# Editing a nanobody against a YcgL domain protein

The target was the YcgL domain-containing protein CS022_00620 from Gammaproteobacteria.

Target sequence: MFCAIYKSSKKDGMYLYVKNKDDFSDVPEVLLSNFGKPQFAMMLNLAKREKLAVVDIEKVRQSLDEEGFFLQMPPLPDQTLAHIRAQNTKL

Starting nanobody, numbered sequentially along its chain: QLQLVESGGGLVQAGGSLRLSCTASGSVSSMGWFRQGPGKEREFVAYIIILQGLIYYADSVKGRFTISRDNAKNTLYLQMNSLKSEDTAVYYCAARAPGPHREEVWGKGTRVTVSS

Predicted starting complex, target first:
Amino acid sequence: MFCAIYKSSKKDGMYLYVKNKDDFSDVPEVLLSNFGKPQFAMMLNLAKREKLAVVDIEKVRQSLDEEGFFLQMPPLPDQTLAHIRAQNTKL
Amino acid sequence: QLQLVESGGGLVQAGGSLRLSCTASGSVSSMGWFRQGPGKEREFVAYIIILQGLIYYADSVKGRFTISRDNAKNTLYLQMNSLKSEDTAVYYCAARAPGPHREEVWGKGTRVTVSS
């Protein structure tokens, strides 16, 4: 399974994954309006096992199959704190 | 065919609260609330993408309105607090079905009137 990845013009660190390059017909209009003009970043082969920095690749596949898109949110302050806490609890 | 039934609209004084409900007749992948005030275009209020757990609010309602969902009842709620006269509108529920067709459906709307 391939997907096309776009960077948000309005919100740093936000990325949108769609099944086919330049096809946003499955993306709700309210989401696309908040996302801004998509800036093409890359094609990704999800059949190849690749790490995604903040999300499970199986969730990306499921979202693409069921909803037709996947929205990667920028890291939240709570996610940053959770990372720091996880390292501290190893002590 | 997916159908949506809204309820909970009514007359309320400014500063008051109201809770809207929208029940879907079948499976949905996303749901949301939109509104249309007198002489205005329909505008986005709140939206949830269910599988991904993403929730969006219009800037004009952030901190005052809360969207939530009861999966067992297949029902979307909009809790509206600190209501203002500007919130007077017909509120529409919208939903999208899952899968390849992803049919988009709208309810008939429920009227909310906020008196000063």

The structures and binding outcomes described here were all predicted, with no laboratory measurement behind them.

The first trial applied R96F+R102H to the starting binder, and predicted engagement of the target waned sharply. Binder R96 had hydrogen-bonded to the backbone of target D26 and rested against target P28. Binder R102 had formed a salt bridge with target D26 and lain against target E67 and G68, though near the like charge of target K19. The variant could not be placed reliably on the target. Removing two positive charges beside acidic residues was a plausible cause, and the starting sequence remained the working design.

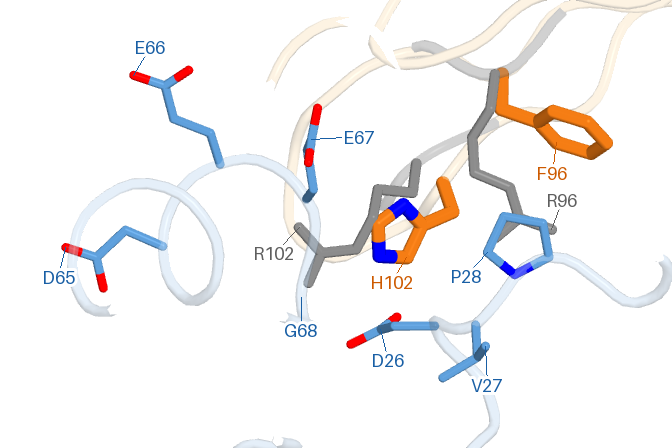
R96F+R102H is laid onto the earlier pose near target D26, P28 and E67, with old side chains in gray, new ones in orange and target residues in blue. Each close-up shows one of several predicted models, with close polar atoms joined by dashes; the text counts only contacts that most of the models share.

Carrying I50W+R102K, the binder formed a weaker predicted interaction than the working design. Binder I50 had only grazed target E67, so tryptophan added bulk at a marginal contact. Lysine kept the charge at binder position 102 but gave up the broad guanidinium group that had paired with target D26. No dependable pose emerged to show which edit mattered, and neither was kept.

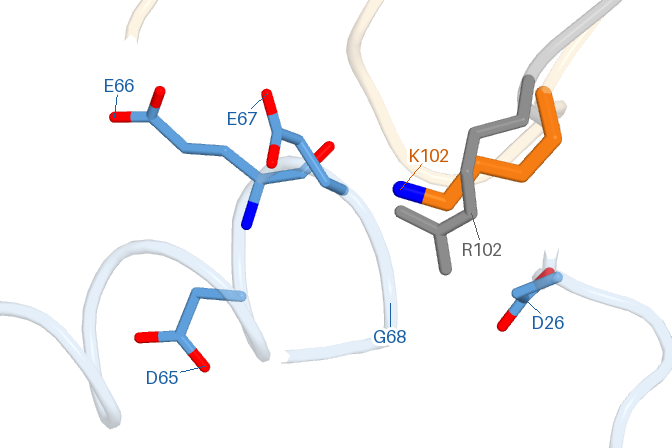
R102K is laid onto the earlier pose beside target D26, E67 and G68.

For S29R, the prediction in short was worse binding. Binder S29 had made only glancing contact with target E67. An arginine might in principle have paired with that glutamate, but the variant's placement was too uncertain for contacts to explain the loss. Serine stayed.

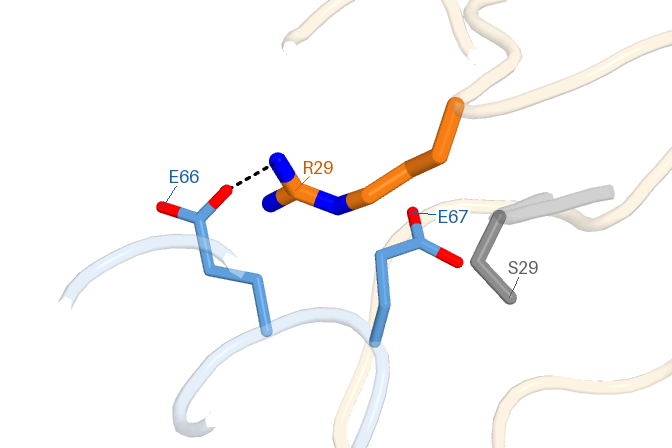
S29R is shown with target E66 and E67.

Modelled engagement by the R96F variant fell steeply, and its position on the target was unresolved. This trial isolated one edit of the first pair and showed that it was enough for a large loss. Phenylalanine could in principle lie against target P28, as arginine had, but it offered neither a positive charge nor a side-chain hydrogen bond to the backbone of target D26. The site seemed ill suited to a nonpolar ring, and the edit was dropped.

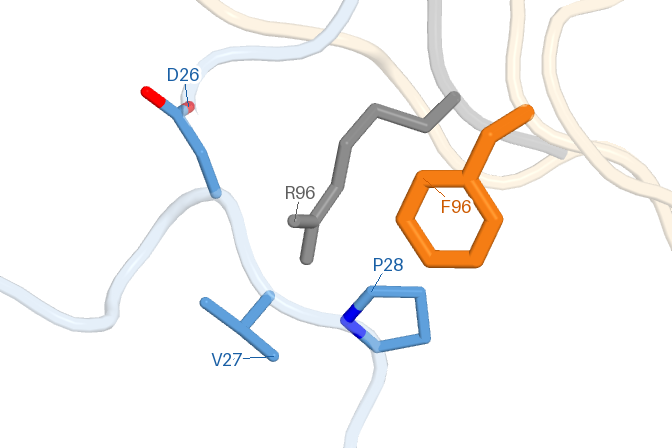
R96F is shown with target D26, V27 and P28.

With G99H, the binder was expected to hold the target more weakly than the working design did. Binder G99 had made a backbone-to-backbone hydrogen bond with target E66. Glycine permits close approaches and backbone angles that other residues resist, so histidine may have disturbed that fit, although there was no trustworthy pose to confirm it. Glycine was retained.

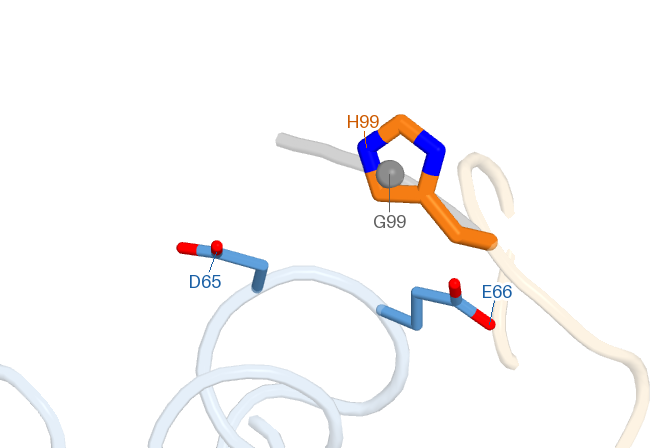
G99H is shown with target D65 and E66.

The computed verdict on S30M was better binding. Binder S30 had lacked any consistent contact, whereas methionine reached target P28, E67 and F69. Its long, flexible, nonpolar side chain probably suited the proline and phenylalanine rings and the aliphatic stem of the glutamate. Elsewhere, binder R102 gained a hydrogen bond to the backbone of target L64. S30M entered the working design.

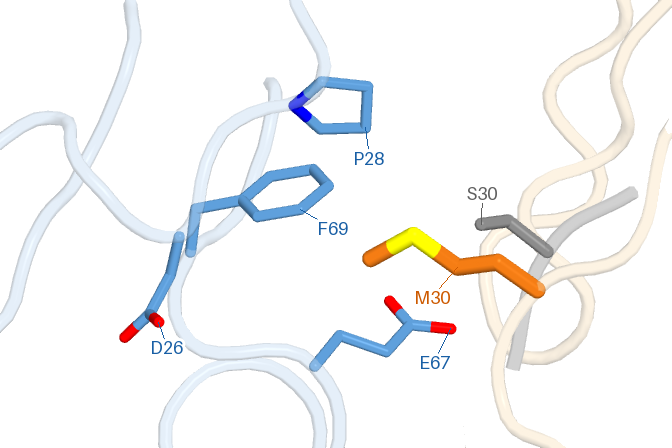
S30M is shown with target D26, P28, E67 and F69.

Engagement by the H101G+E104Q variant intensified in the prediction. Binder H101 had held no stable contact, but the glycine backbone hydrogen-bonded to target D26. Binder position 104 made no lasting contact before or after, though glutamine removed a negative charge from a binder facing an acidic surface. Binder I49 gained contact with target P28, while binder R102 lost its packing and salt bridge with target D26 and its bond to target L64. That salt bridge was apparently dispensable. Either edit could have contributed to the gain, and both were carried forward.

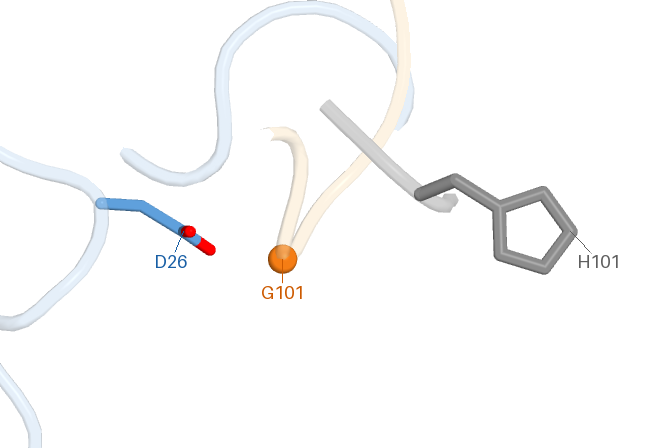
H101G is shown near target D26, with the old binder laid onto the new pose.

Bearing L54I+G101N, the binder made a weaker modelled interaction than the working design. Isoleucine at binder position 54 lay against target L71 just as leucine had, but asparagine at 101 lost the backbone hydrogen bond to target D26. Binder I49 also left target P28. In exchange, binder P98 met target E66, and binder R102 recovered its packing and salt bridge with target D26. The loop may have settled into a less favorable arrangement, though a cost from isoleucine could not be excluded. Both edits were set aside.

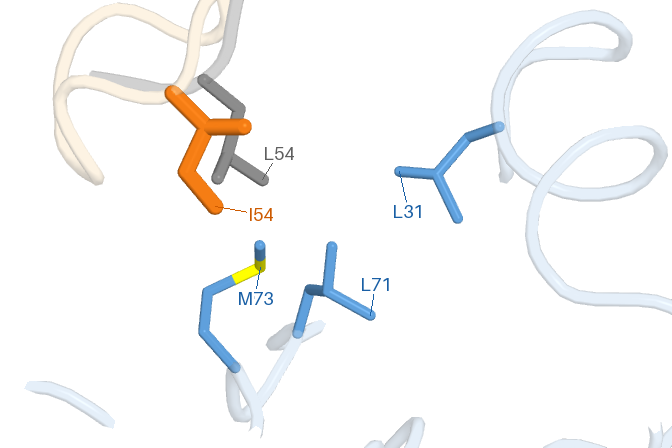
L54I is shown with target L31, L71 and M73.

For R96L+R102P, the forecast was much worse binding, with no credible pose. Leucine removed the charge of binder R96 and its side-chain capacity to bond with the backbone of target D26. Binder R102 by then only brushed that aspartate, but proline could have constrained the neighboring loop backbone. The loss echoed R96F, although the two edits could not be separated, and the working design stood.

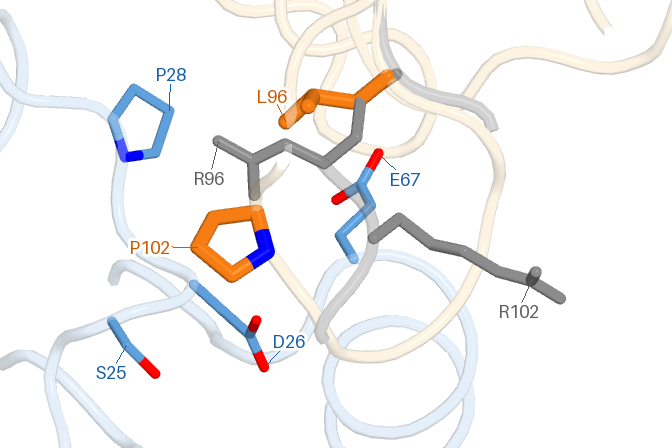
R96L+R102P is laid onto the earlier pose near target S25, D26, P28 and E67.

Predicted engagement by the Q52Y+G101R variant persisted about unchanged. Binder Q52 had touched target S63 and F70 and hydrogen-bonded to target E67 and the backbones of target F69 and L71. Tyrosine kept only the L71 bond, while also leaning on that residue. Arginine at binder position 101 lost the bond to target D26. Binder M30 and I49 both left target E67, and I49 traded target F69 for target L31. New hydrogen bonds, from binder S29 to target E67 and from binder R96 to that glutamate's backbone, may have helped offset these losses. The pair was not adopted.

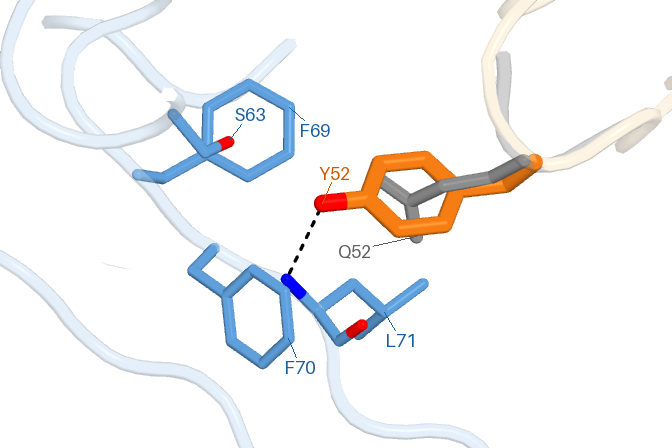
Q52Y is shown with target S63, F69, F70 and L71, with the old binder laid onto the new pose.

Carrying M30T+I50R, the binder was predicted to interact far more weakly than the working design, and no reliable arrangement of the complex was found. Threonine was probably too short to span target P28, E67 and F69 as binder M30 had. Arginine introduced length and charge where binder I50 had scarcely met target E67. Either could have done the damage, and both were discarded.

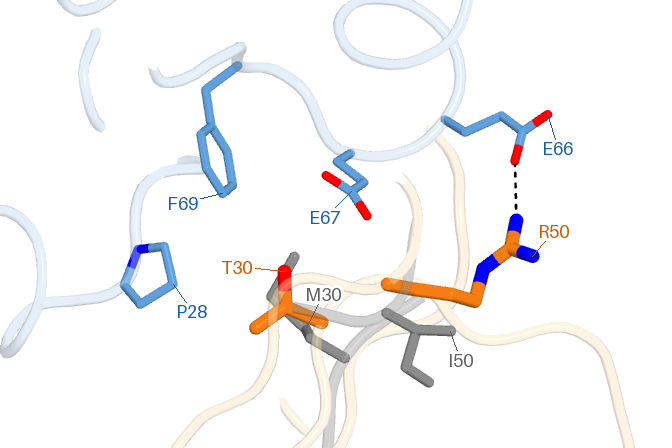
M30T+I50R is shown with target P28, E66, E67 and F69.

The short account of I49L+R96F was much worse predicted binding. Binder I49 had nestled against target P28, E67 and F69, and binder R96 had bonded to the backbone of target D26. The new contacts could not be established. Because R96F alone had already caused a large loss, this trial said little about leucine's different branching at position 49. Neither edit went forward.

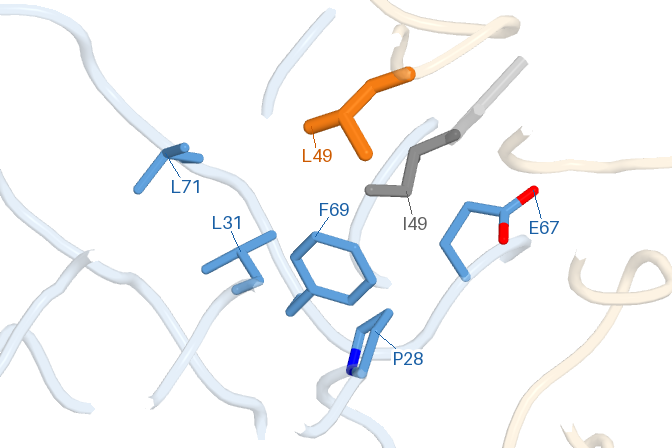
I49L is shown with target P28, L31, E67, F69 and L71.

Computed engagement by the I50F+R96K variant strengthened. Phenylalanine at binder position 50 only skimmed target E67, as isoleucine had. Lysine at binder position 96 gave up the hydrogen bond to target D26 and made light contact with target S25 and D26. Binder P100 came to rest on target K19, while binder M30 lost target F69. These contacts did not clearly explain the gain or assign it to either edit. They did suggest that a flexible, positive side chain at 96 mattered more than arginine's particular bond. Both edits joined the working design.

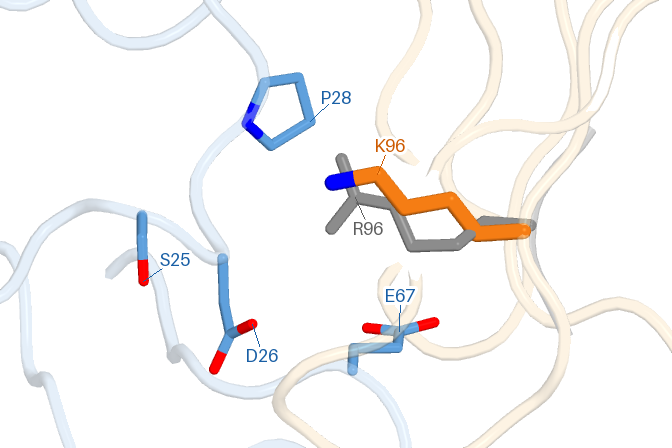
R96K is shown with target S25, D26, P28 and E67.

With P98A, the binder's expected hold on the target was weaker than that of the working design. Both proline and alanine barely reached target E66, and the differences appeared further along the loop. Binder P100 left target K19, and binder G101 lost its bond to target D26. Binder R102 returned to its salt bridge with that aspartate, at the price of approaching the positive charge of target K19. Proline's rigid ring had probably helped to shape the loop, and it was kept.

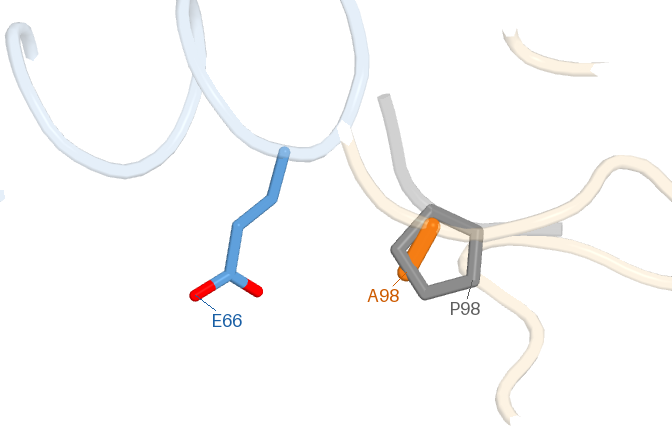
P98A is shown with target E66.

For Q52K, the prediction came down to far worse binding, without a well-defined pose. The amide of binder Q52 could both donate and accept hydrogen bonds, and it had engaged target E67 and the backbones of target F69 and L71. Lysine could only donate, and its charge may have been costly in the close quarters by target S63 and F70. That reading also fitted the earlier tolerance of neutral tyrosine, albeit in a paired edit. Glutamine remained.

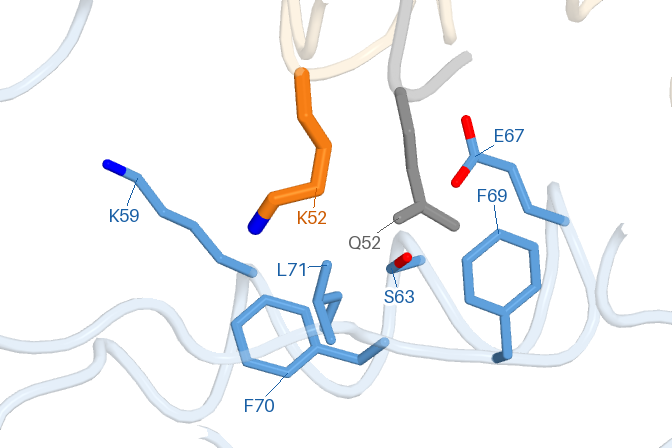
Q52K is shown with target K59, S63, E67, F69, F70 and L71.

Modelled engagement by the M30T+F50L variant waned greatly, and the binder shifted on the target. Threonine at binder position 30 kept contact with target P28 but lost target E67, while leucine at 50 found no consistent partner. Binder Y47 and I49 both left target P28, and I49 also left target E67. Binder S29 gained a hydrogen bond to target E67, and binder F34 met target V30 and S33, but these evidently did not compensate. Thinner packing around target P28 and E67 was a plausible cause, though neither edit was isolated. The pair was rejected.

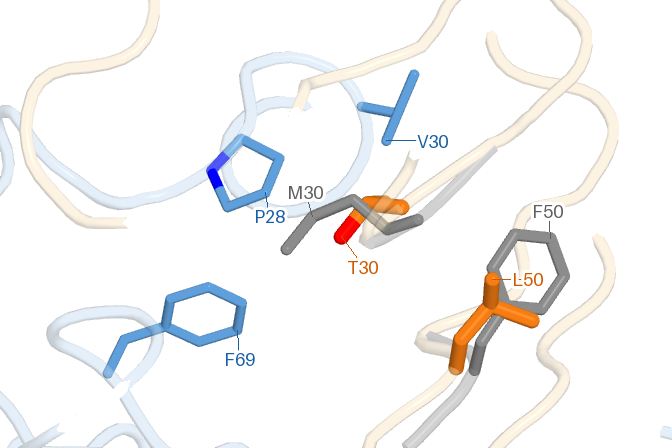
M30T+F50L is shown near target P28, V30 and F69, with the old binder laid onto the new pose.

The best design overall carried S30M+I50F+R96K+H101G+E104Q. It was predicted to bind far better than the start, with moderate confidence in its modelled interface.

Final sequence: QLQLVESGGGLVQAGGSLRLSCTASGSVSMMGWFRQGPGKEREFVAYIIFLQGLIYYADSVKGRFTISRDNAKNTLYLQMNSLKSEDTAVYYCAAKAPGPGREQVWGKGTRVTVSS

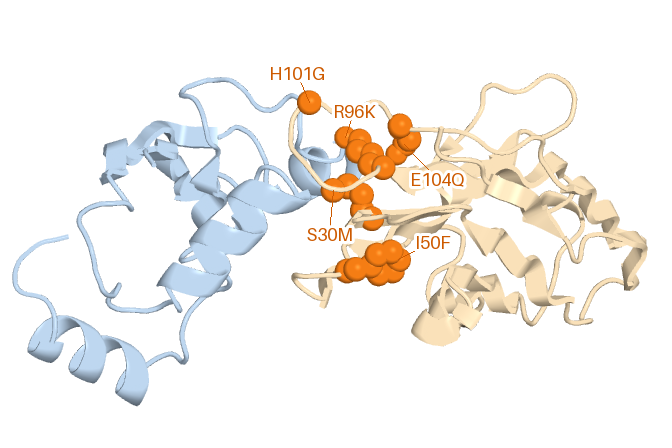
The whole final complex is shown with the target in pale blue, the binder in pale orange and the side chains that differ from the start as orange spheres.

Taken together, the predictions favored a binder that covered the target's nonpolar patch and hydrogen-bonded to its exposed backbone. Binder M30, Y47 and I49 gathered around target P28, with I49 also reaching target F69. The aromatic binder residues F44 and Y56 covered the helix around target V30, binder L54 met target L71, and binder L51 lay along the helix from target Q62 to E67. Of these, F44, Y47, L51 and Y56 were never varied. A long nonpolar side chain was preferred at binder position 30, and a neutral hydrogen-bonding one at 52, where glutamine engaged the backbone of target F69 and L71.

Near the target's acidic D26, E66 and E67, the predictions favored lysine or arginine at binder position 96, proline at 98, and glycines at 99 and 101 that bonded through their backbones. Binder F50, G101 and Q104 were favored only as members of paired edits. The predictions argued against a nonpolar residue at binder position 96, lysine at 52, and both pairs that shortened M30 to threonine. Nor did they reward charge pairing for its own sake: arginine at binder position 29 fared worse, as did both variants that restored the salt bridge between binder R102 and target D26.